Biochemist: Our target is the alcohol dehydrogenase YqhD from Bacteroidota, possibly just one domain of it.

Target sequence: MLNFEFKNPTKILFGKGEIAKISREVPKDAKILMIYGGGSIKNNGVYDQVKEALKDHDIHEFGGVPANPEYEVLINALSFIKEKNINYLLAVGGGSVIDGTKFLSAAANYDGEPWEILRNSVRTFEGEGMPFGTILTLPATGSEMNSGYVISRRETNEKLSSGGPGLFPQFSVLDPEVIRTIPKNQIVNGITDAYTHVLEQYMTAPSSADLQERIAGKYPDQPSGNSSKSFG

Starting minibinder, 87 residues: SRRPPLDITIGPGGATIELEPESPAQHRRLRPVVAAFIAEAYAALAEHEDPDDEDERREFAAELARIARRVAARFPDVEHLVSMTVQ

Predicted starting complex, target first:
Amino acid sequence: MLNFEFKNPTKILFGKGEIAKISREVPKDAKILMIYGGGSIKNNGVYDQVKEALKDHDIHEFGGVPANPEYEVLINALSFIKEKNINYLLAVGGGSVIDGTKFLSAAANYDGEPWEILRNSVRTFEGEGMPFGTILTLPATGSEMNSGYVISRRETNEKLSSGGPGLFPQFSVLDPEVIRTIPKNQIVNGITDAYTHVLEQYMTAPSSADLQERIAGKYPDQPSGNSSKSFG
Amino acid sequence: SRRPPLDITIGPGGATIELEPESPAQHRRLRPVVAAFIAEAYAALAEHEDPDDEDERREFAAELARIARRVAARFPDVEHLVSMTVQ
């Protein structure tokens, strides 16, 4: 299978008040599903900022994505996506919520049983995912700017990963004011730890480059085809 | 006008980062640049007390520009793929 180039850039919006800009990033006619975890976004102002920014959009909600995103929970979200004709996703949270949203992006347009996307191990998702954006509320490991994800299945005790060139976020909002409810030293330490890990993989020679490729995946190379492997 | 594979636009109080790599290999080489910029941008935030003050917003933008230049220089194999604009 021939690879093809990236076609959808990941735009990162860093700064105070950048949540307001999502109204410009999401199509006005989108049917949006906002996906989040517990409920902390209702107590830190993020929920209210999203609702205000998208007040003229058709927005729906799915909460309760657990810290290890579970297939069993996400299948309920997938049913909701189909019932409401959702065509745009918005992940609001940390890496677990973003990974769950990437799975839903892949599964929404997949003809087959959704777990098959993951069960065909090392398989790169080759199709176009449902477009999605992210609003990062916790220091994360870079899922907001890559295409890899990990999903757990409690029934079978499996934990599988996938990814692909169609699963990059359209945009990711990093608003430092949202993270200010966490002590600044914890925010800096969390980002520094993620940065150090990525830098160590980059710096550790060609054999590490092979490992980095398997972890980060592969992307299509030329326009006449597509393929690659990737992880989050 | 071709877009650079990594474009950083810096304005008052923030930045927009657009990553449009032409291949998976180029993406892997550019991701550490983005991560480094974000990590240093977050670290720099600790030195800015009032995000609503216009002078501090301009000073933060200037610091983001310095960070972007310094970070790109740490990755000489992809530095030519990075563009930055201060607004």

Where does the binder sit?

Structural biologist: Its second strand pairs with the target strand from Lys11 to Phe14, and its first helix lies across a largely nonpolar target surface including Leu174, Pro176 and Ile179. Every structure and binding outcome here is computed rather than measured.

Biochemist: Each step makes replacements in the best binder so far, the template. Does binding rise after Leu45 to Thr, where the leucine touches target Pro176?

Structural biologist: Yes, it is predicted to rise, and this becomes the template. Thr45 keeps that contact and adds a backbone hydrogen bond to target Arg180, perhaps because a smaller side chain lets the first helix settle differently.

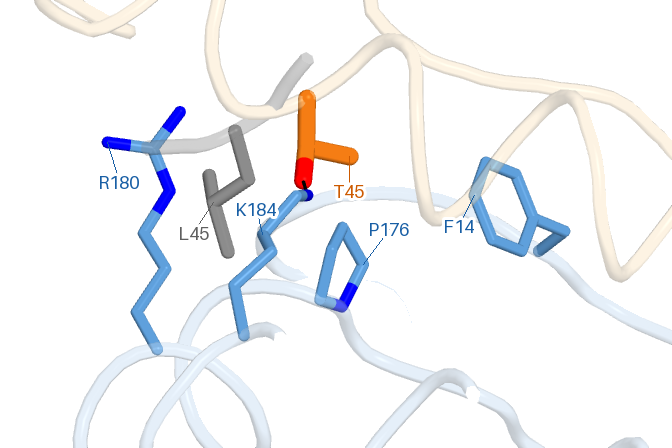
Leu45 to Thr near target Pro176 and Arg180, with the old side chain gray, the new one orange and target residues blue. In every panel, a dashed line is a polar contact in that particular model; a bond that most other predictions lack is treated as absent in the text.

Biochemist: Binder Glu18, on the pairing strand, forms a salt bridge with target Lys11. Does Glu18 to Asp make the binder less effective?

Structural biologist: No, it is modelled as about equally effective, so the template stands. The shorter acid touches Lys11 without the bridge, while a new backbone hydrogen bond between binder Leu19 and target Thr10 may compensate.

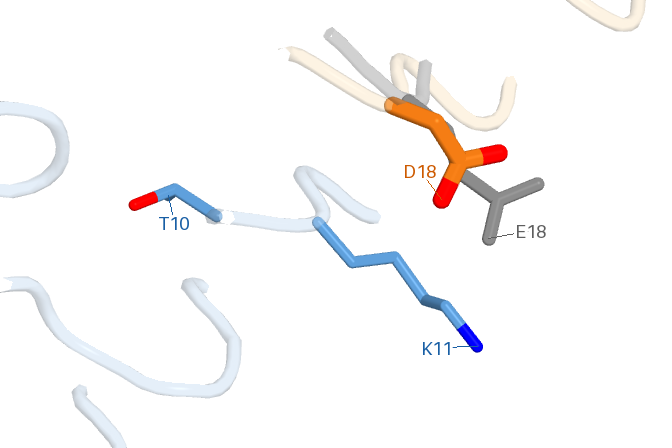
Glu18 to Asp beside target Thr10 and Lys11.

Biochemist: What do you expect from Tyr42 to Trp? This helix tyrosine meets target Phe14, Leu174, Pro176, Ile179, Ile187 and Ile191.

Structural biologist: Likely comparable binding, and Tyr42 stays. Tryptophan gives up target Pro176, Ile187 and Ile191 but reaches Leu136, apparently an even exchange of nonpolar surface.

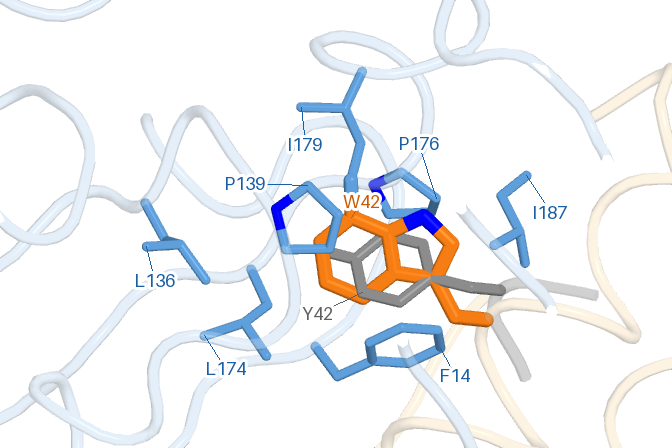
Tyr42 to Trp among target Phe14, Leu136, Leu174 and Ile179.

Biochemist: Binder Ile17 meets target Ile12 through both backbone and side chain. Does Ile17 to Phe retain less affinity than the template?

Structural biologist: Yes, its predicted affinity is lower. Both interactions survive, but the binder moves and its Tyr42 loses target Pro176. The ring may be too bulky here.

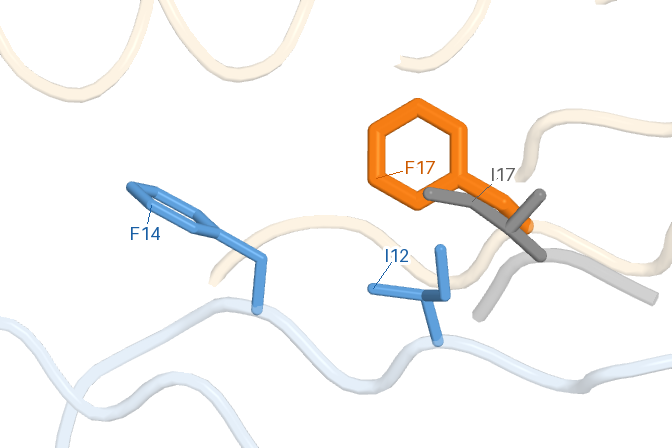
Ile17 to Phe beside target Ile12 and Phe14.

Biochemist: Do Thr16 to Tyr, Glu18 to Asp and His48 to Tyr make a poorer binder? The threonine touches target Lys11 and Leu13, the glutamate pairs with Lys11, and the loop histidine grazes target Arg180.

Structural biologist: Yes, a poorer one in the prediction. Both tyrosines keep the old contacts, while Asp18 leaves Lys11 and only brushes target Thr10. The strand may fit less well, but this step isolates no cause.

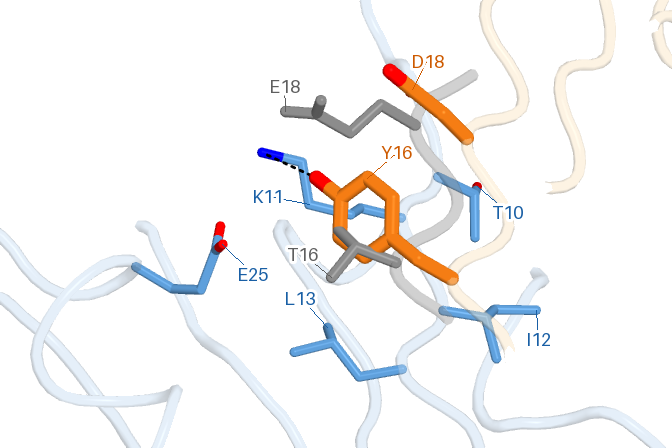
Thr16 to Tyr and Glu18 to Asp near target Thr10, Lys11 and Leu13.

Biochemist: What is the impact of Ile38 to Glu, Tyr42 to Trp and Leu64 to Ile? Binder Ile38 rests against target Ile12 and Leu174, Tyr42 occupies its nonpolar patch, and Leu64, in the second helix, skims target Phe14.

Structural biologist: Strongly negative, most likely, with no reliable placement of the binder. Since Trp42 alone is tolerated, I suspect the charge at 38 among nonpolar neighbours, though it is not tested separately.

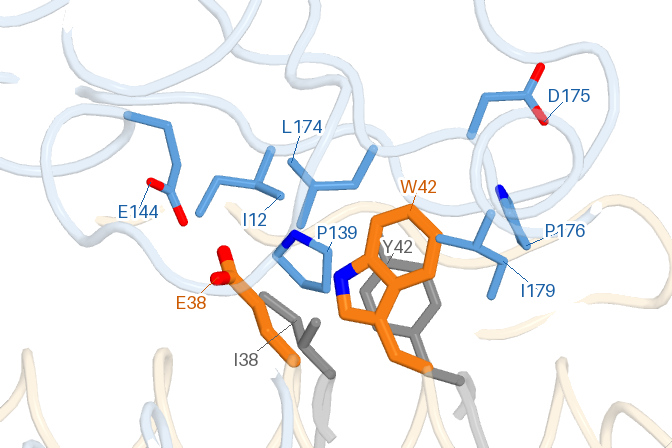
Ile38 to Glu and Tyr42 to Trp with target Ile12, Leu174 and Pro176.

Biochemist: Binder Ala35, in the first helix, touches target Tyr195. Does binding rise after Ala35 to Phe?

Structural biologist: No, predicted binding stays about flat, and Ala35 remains. The ring adds target Gly142 and Met145, but binder Ile38 loses target Ile12, possibly cancelling the gain.

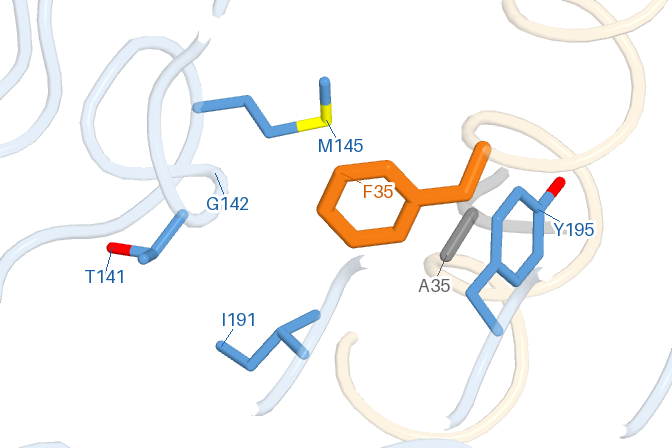
Ala35 to Phe near target Gly142, Met145 and Tyr195.

Biochemist: Does Glu20 to Leu, at a loop position with no lasting target contact, render the binder less effective?

Structural biologist: No, it is computed to be about as effective, and is not kept. Leucine reaches target Pro9, but binder Phe60 slips off target Phe14, so contacts seem merely redistributed.

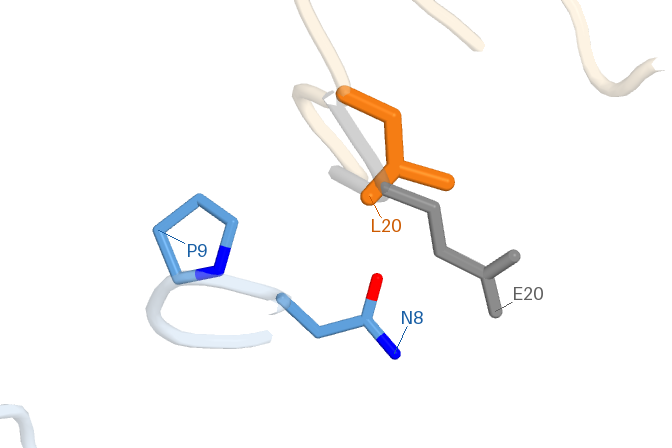
Glu20 to Leu beside target Asn8 and Pro9.

Biochemist: What is expected of Gln26 to Tyr, Ala35 to Phe and Glu40 to Trp? Of these helix residues, only Ala35 steadily touches the target, at Tyr195.

Structural biologist: Binding is likely impaired relative to the template. Tyr26 stays unengaged, Phe35 meets target Gly142, Met145 and Val198, and Trp40 hydrogen-bonds to target Tyr195 and touches Asp210 and Leu211. These added contacts do not explain the decline.

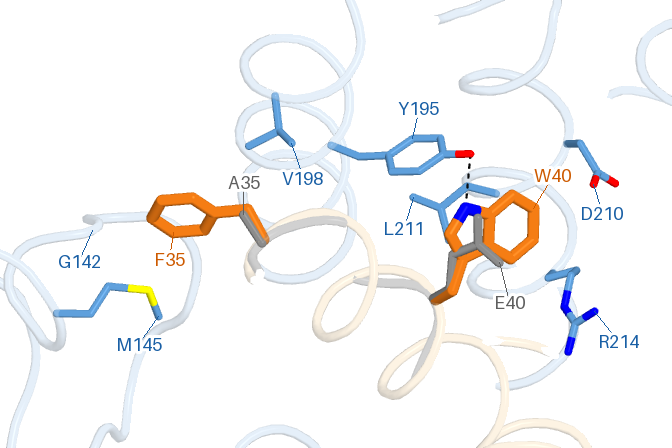
Ala35 to Phe and Glu40 to Trp near target Met145, Tyr195 and Leu211, with the old binder overlaid on the new pose.

Biochemist: Do Ala15 to Leu, Gln26 to Met and Phe60 to Met leave less affinity? Binder Ala15 pairs with the backbone of target Phe14, binder Phe60 leans on that same residue, and Gln26 has no regular partner.

Structural biologist: Yes, far less is predicted, and no trustworthy complex emerges. Disturbing two neighbours of Phe14 is a plausible cause, but their effects cannot be separated.

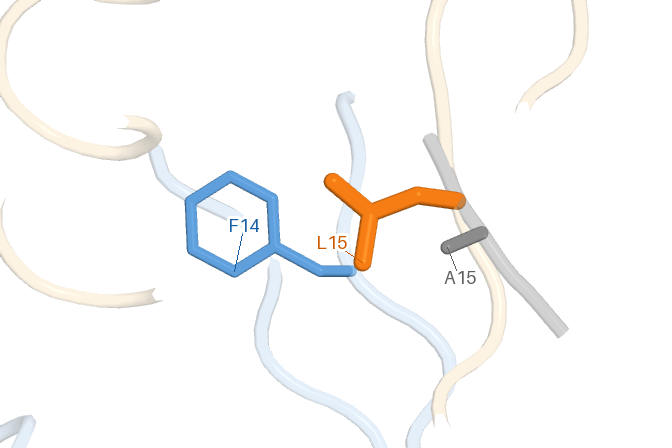
Ala15 to Leu beside target Phe14.

Biochemist: Is Thr16 to Tyr alone, where threonine touches target Lys11 and Leu13, a poorer binder?

Structural biologist: Yes, it is modelled as poorer. Tyrosine keeps both partners, so the contacts give no explanation, though the binder shifts, perhaps to accommodate the ring. This replacement may also contribute to the earlier decline alongside Asp18 and Tyr48.

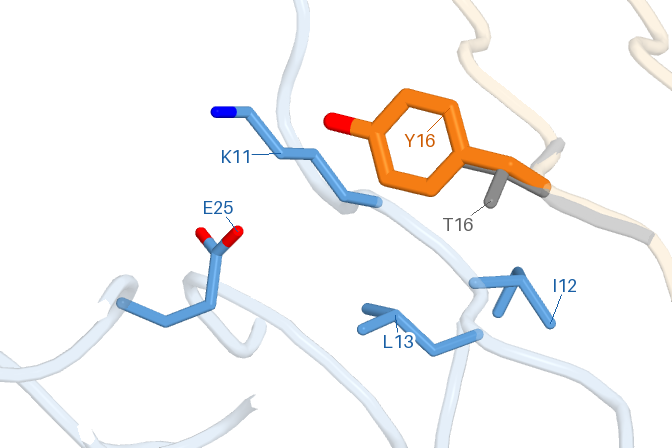
Thr16 to Tyr beside target Lys11 and Leu13.

Biochemist: How would you describe the impact of Glu20 to Asn, Thr45 to Ser and His48 to Tyr? Glu20 is unengaged, Thr45 contacts target Pro176 and Arg180, and His48 grazes Arg180.

Structural biologist: Positive, most likely, and all three enter the template. Asn20 brushes target Pro9, Ser45 keeps only Pro176, and Tyr48 has no stable partner. Binder Leu19 and His27 gain hydrogen bonds to the backbones of target Thr10 and Met145, respectively. Better overall seating may be responsible, with no single replacement earning the credit.

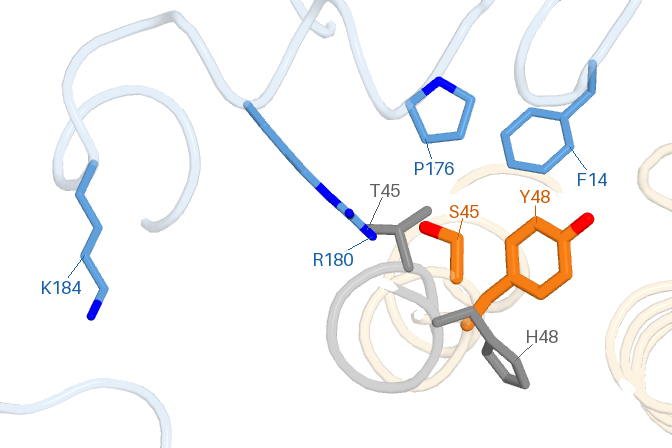
Thr45 to Ser and His48 to Tyr near target Pro176 and Arg180.

Biochemist: Does binding rise after Ile17 to Lys, Glu18 to Asn and Tyr42 to Ile? The old residues touch target Ile12, Lys11 and the patch around Ile179, respectively.

Structural biologist: No, it is predicted to fall sharply, leaving no dependable binding geometry. A charge beside Ile12 and the loss of a large aromatic ring could both contribute.

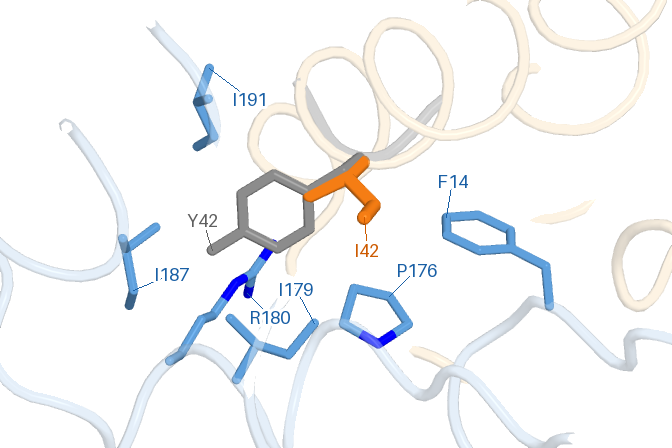
Tyr42 to Ile near target Pro176, Ile179, Ile187 and Ile191, with the variant overlaid on the earlier pose.

Biochemist: Do Pro24 to Arg, Ala43 to Phe and Phe75 to Gln make the binder less effective? Only Pro24 consistently touches the target, at Phe6.

Structural biologist: Yes, less effective in the model. Arg24 meets target Glu5 and Phe6, Phe43 reaches target Val188 and Tyr219, and Gln75 remains unengaged. However, binder His27 loses its hold on target Met145 and Phe168, which may outweigh those additions.

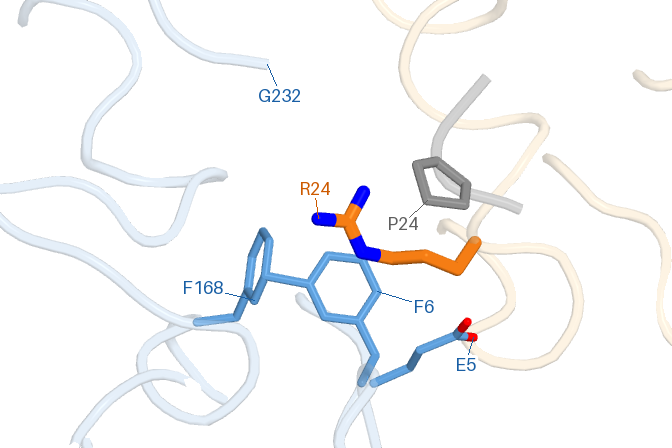
Pro24 to Arg near target Glu5, Phe6 and Phe168, with the old binder overlaid on the new pose.

Biochemist: What do you expect from Ser23 to Leu, where the loop serine just brushes target Phe6?

Structural biologist: Probably comparable binding, so Ser23 stays. Leucine finds no steady partner. New contacts with target Pro9 elsewhere may offset the lost hydrogen bonds from binder Leu19 and His27.

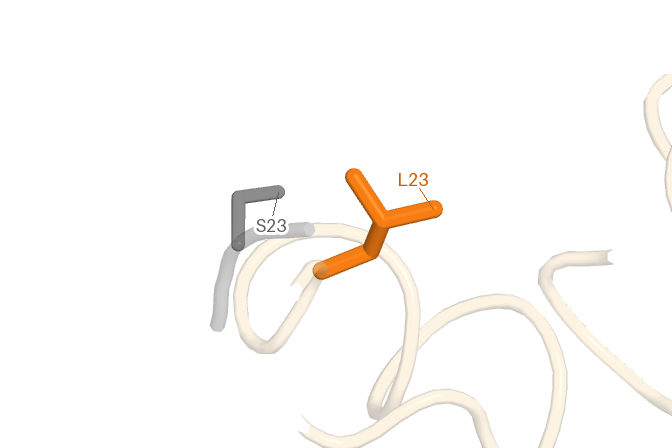
Ser23 to Leu, with the old binder overlaid on the new pose and no target residue close enough to draw.

Biochemist: Does a variant with Thr16 to Met, Ala41 to Val and Tyr48 to Asp retain less affinity? Thr16 touches target Lys11 and Leu13, binder Ala41 sits against target Phe14, and Tyr48 is unengaged.

Structural biologist: Yes, much less is expected, and the binder cannot be placed reliably. Crowding at 16 or 41 is plausible, but I cannot exclude the new charge at 48.

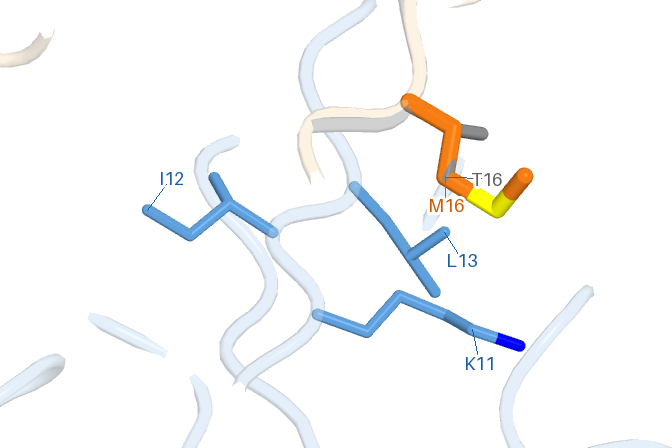
Thr16 to Met near target Lys11 and Leu13, with the variant overlaid on the earlier pose.

Biochemist: Does Ser23 to Asn, at that light contact with target Phe6, give a poorer binder?

Structural biologist: No, a roughly equivalent one by prediction, and the template stands. Asparagine also just grazes Phe6, suggesting that this position contributes little.

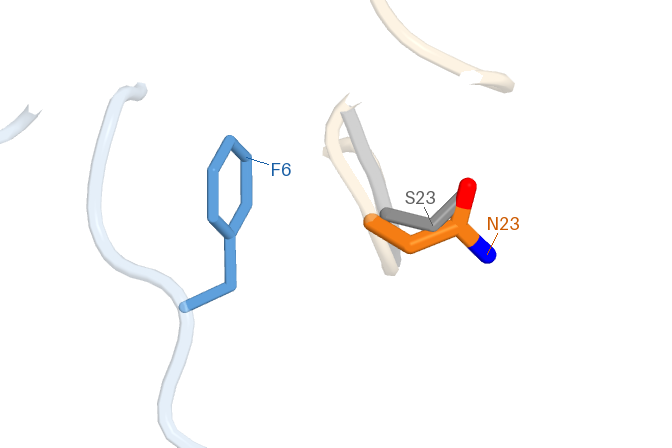
Ser23 to Asn beside target Phe6, with the old binder overlaid on the new pose.

Biochemist: What is the impact of Gly11 to His, in the binder's first strand, where glycine has no persistent target contact?

Structural biologist: Positive, most likely, and it joins the template. Histidine lightly touches target Glu18 and Lys21, and binder Tyr48 now rests on target Lys16. The benefit may come partly from repositioning the binder.

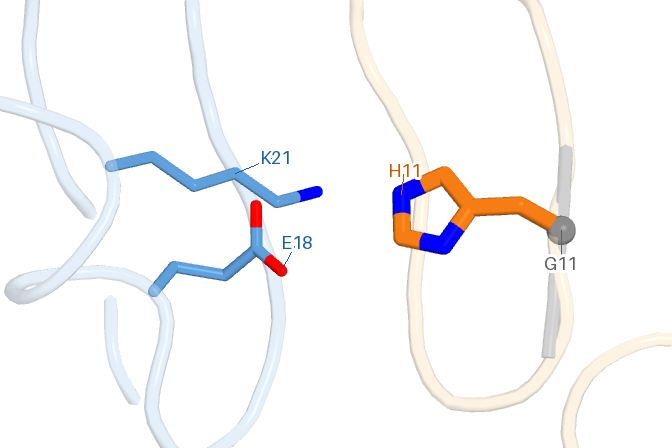
Gly11 to His near target Glu18 and Lys21, with the old binder overlaid on the new pose.

Biochemist: Which design is best overall?

Structural biologist: This one, carrying Gly11 to His, Glu20 to Asn, Leu45 to Ser and His48 to Tyr. It is predicted to bind far better than the start, with a confidently modelled interface.

Final sequence: SRRPPLDITIHPGGATIELNPESPAQHRRLRPVVAAFIAEAYAASAEYEDPDDEDERREFAAELARIARRVAARFPDVEHLVSMTVQ

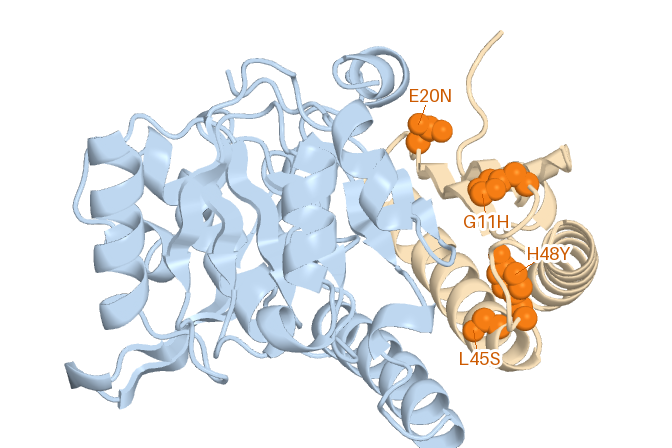
The final complex, with the target pale blue, the binder pale orange and side chains that differ from the start as orange spheres.

Biochemist: What does this target want from a binder?

Structural biologist: The predictions favor a strand whose residues 15, 17 and 19 pair with the backbones of target Phe14, Ile12 and Thr10, with threonine at 16 and isoleucine at 17 rather than aromatic rings. They also favor nonpolar Ile38 and an aromatic residue at binder position 42 against the hydrophobic surface, and binder Ala41 and Phe60 around target Phe14, although that evidence comes mostly from combined replacements.

At the edges, the favored design has a small polar residue at 45, histidine at 11, Tyr48 against target Lys16, and His27 bonded to target Met145. The predictions suggest avoiding charges at 17 and 38, crowding near target Phe14, and bulk added merely for extra contact, which brings no gain in the variants at 35, 40 and 43.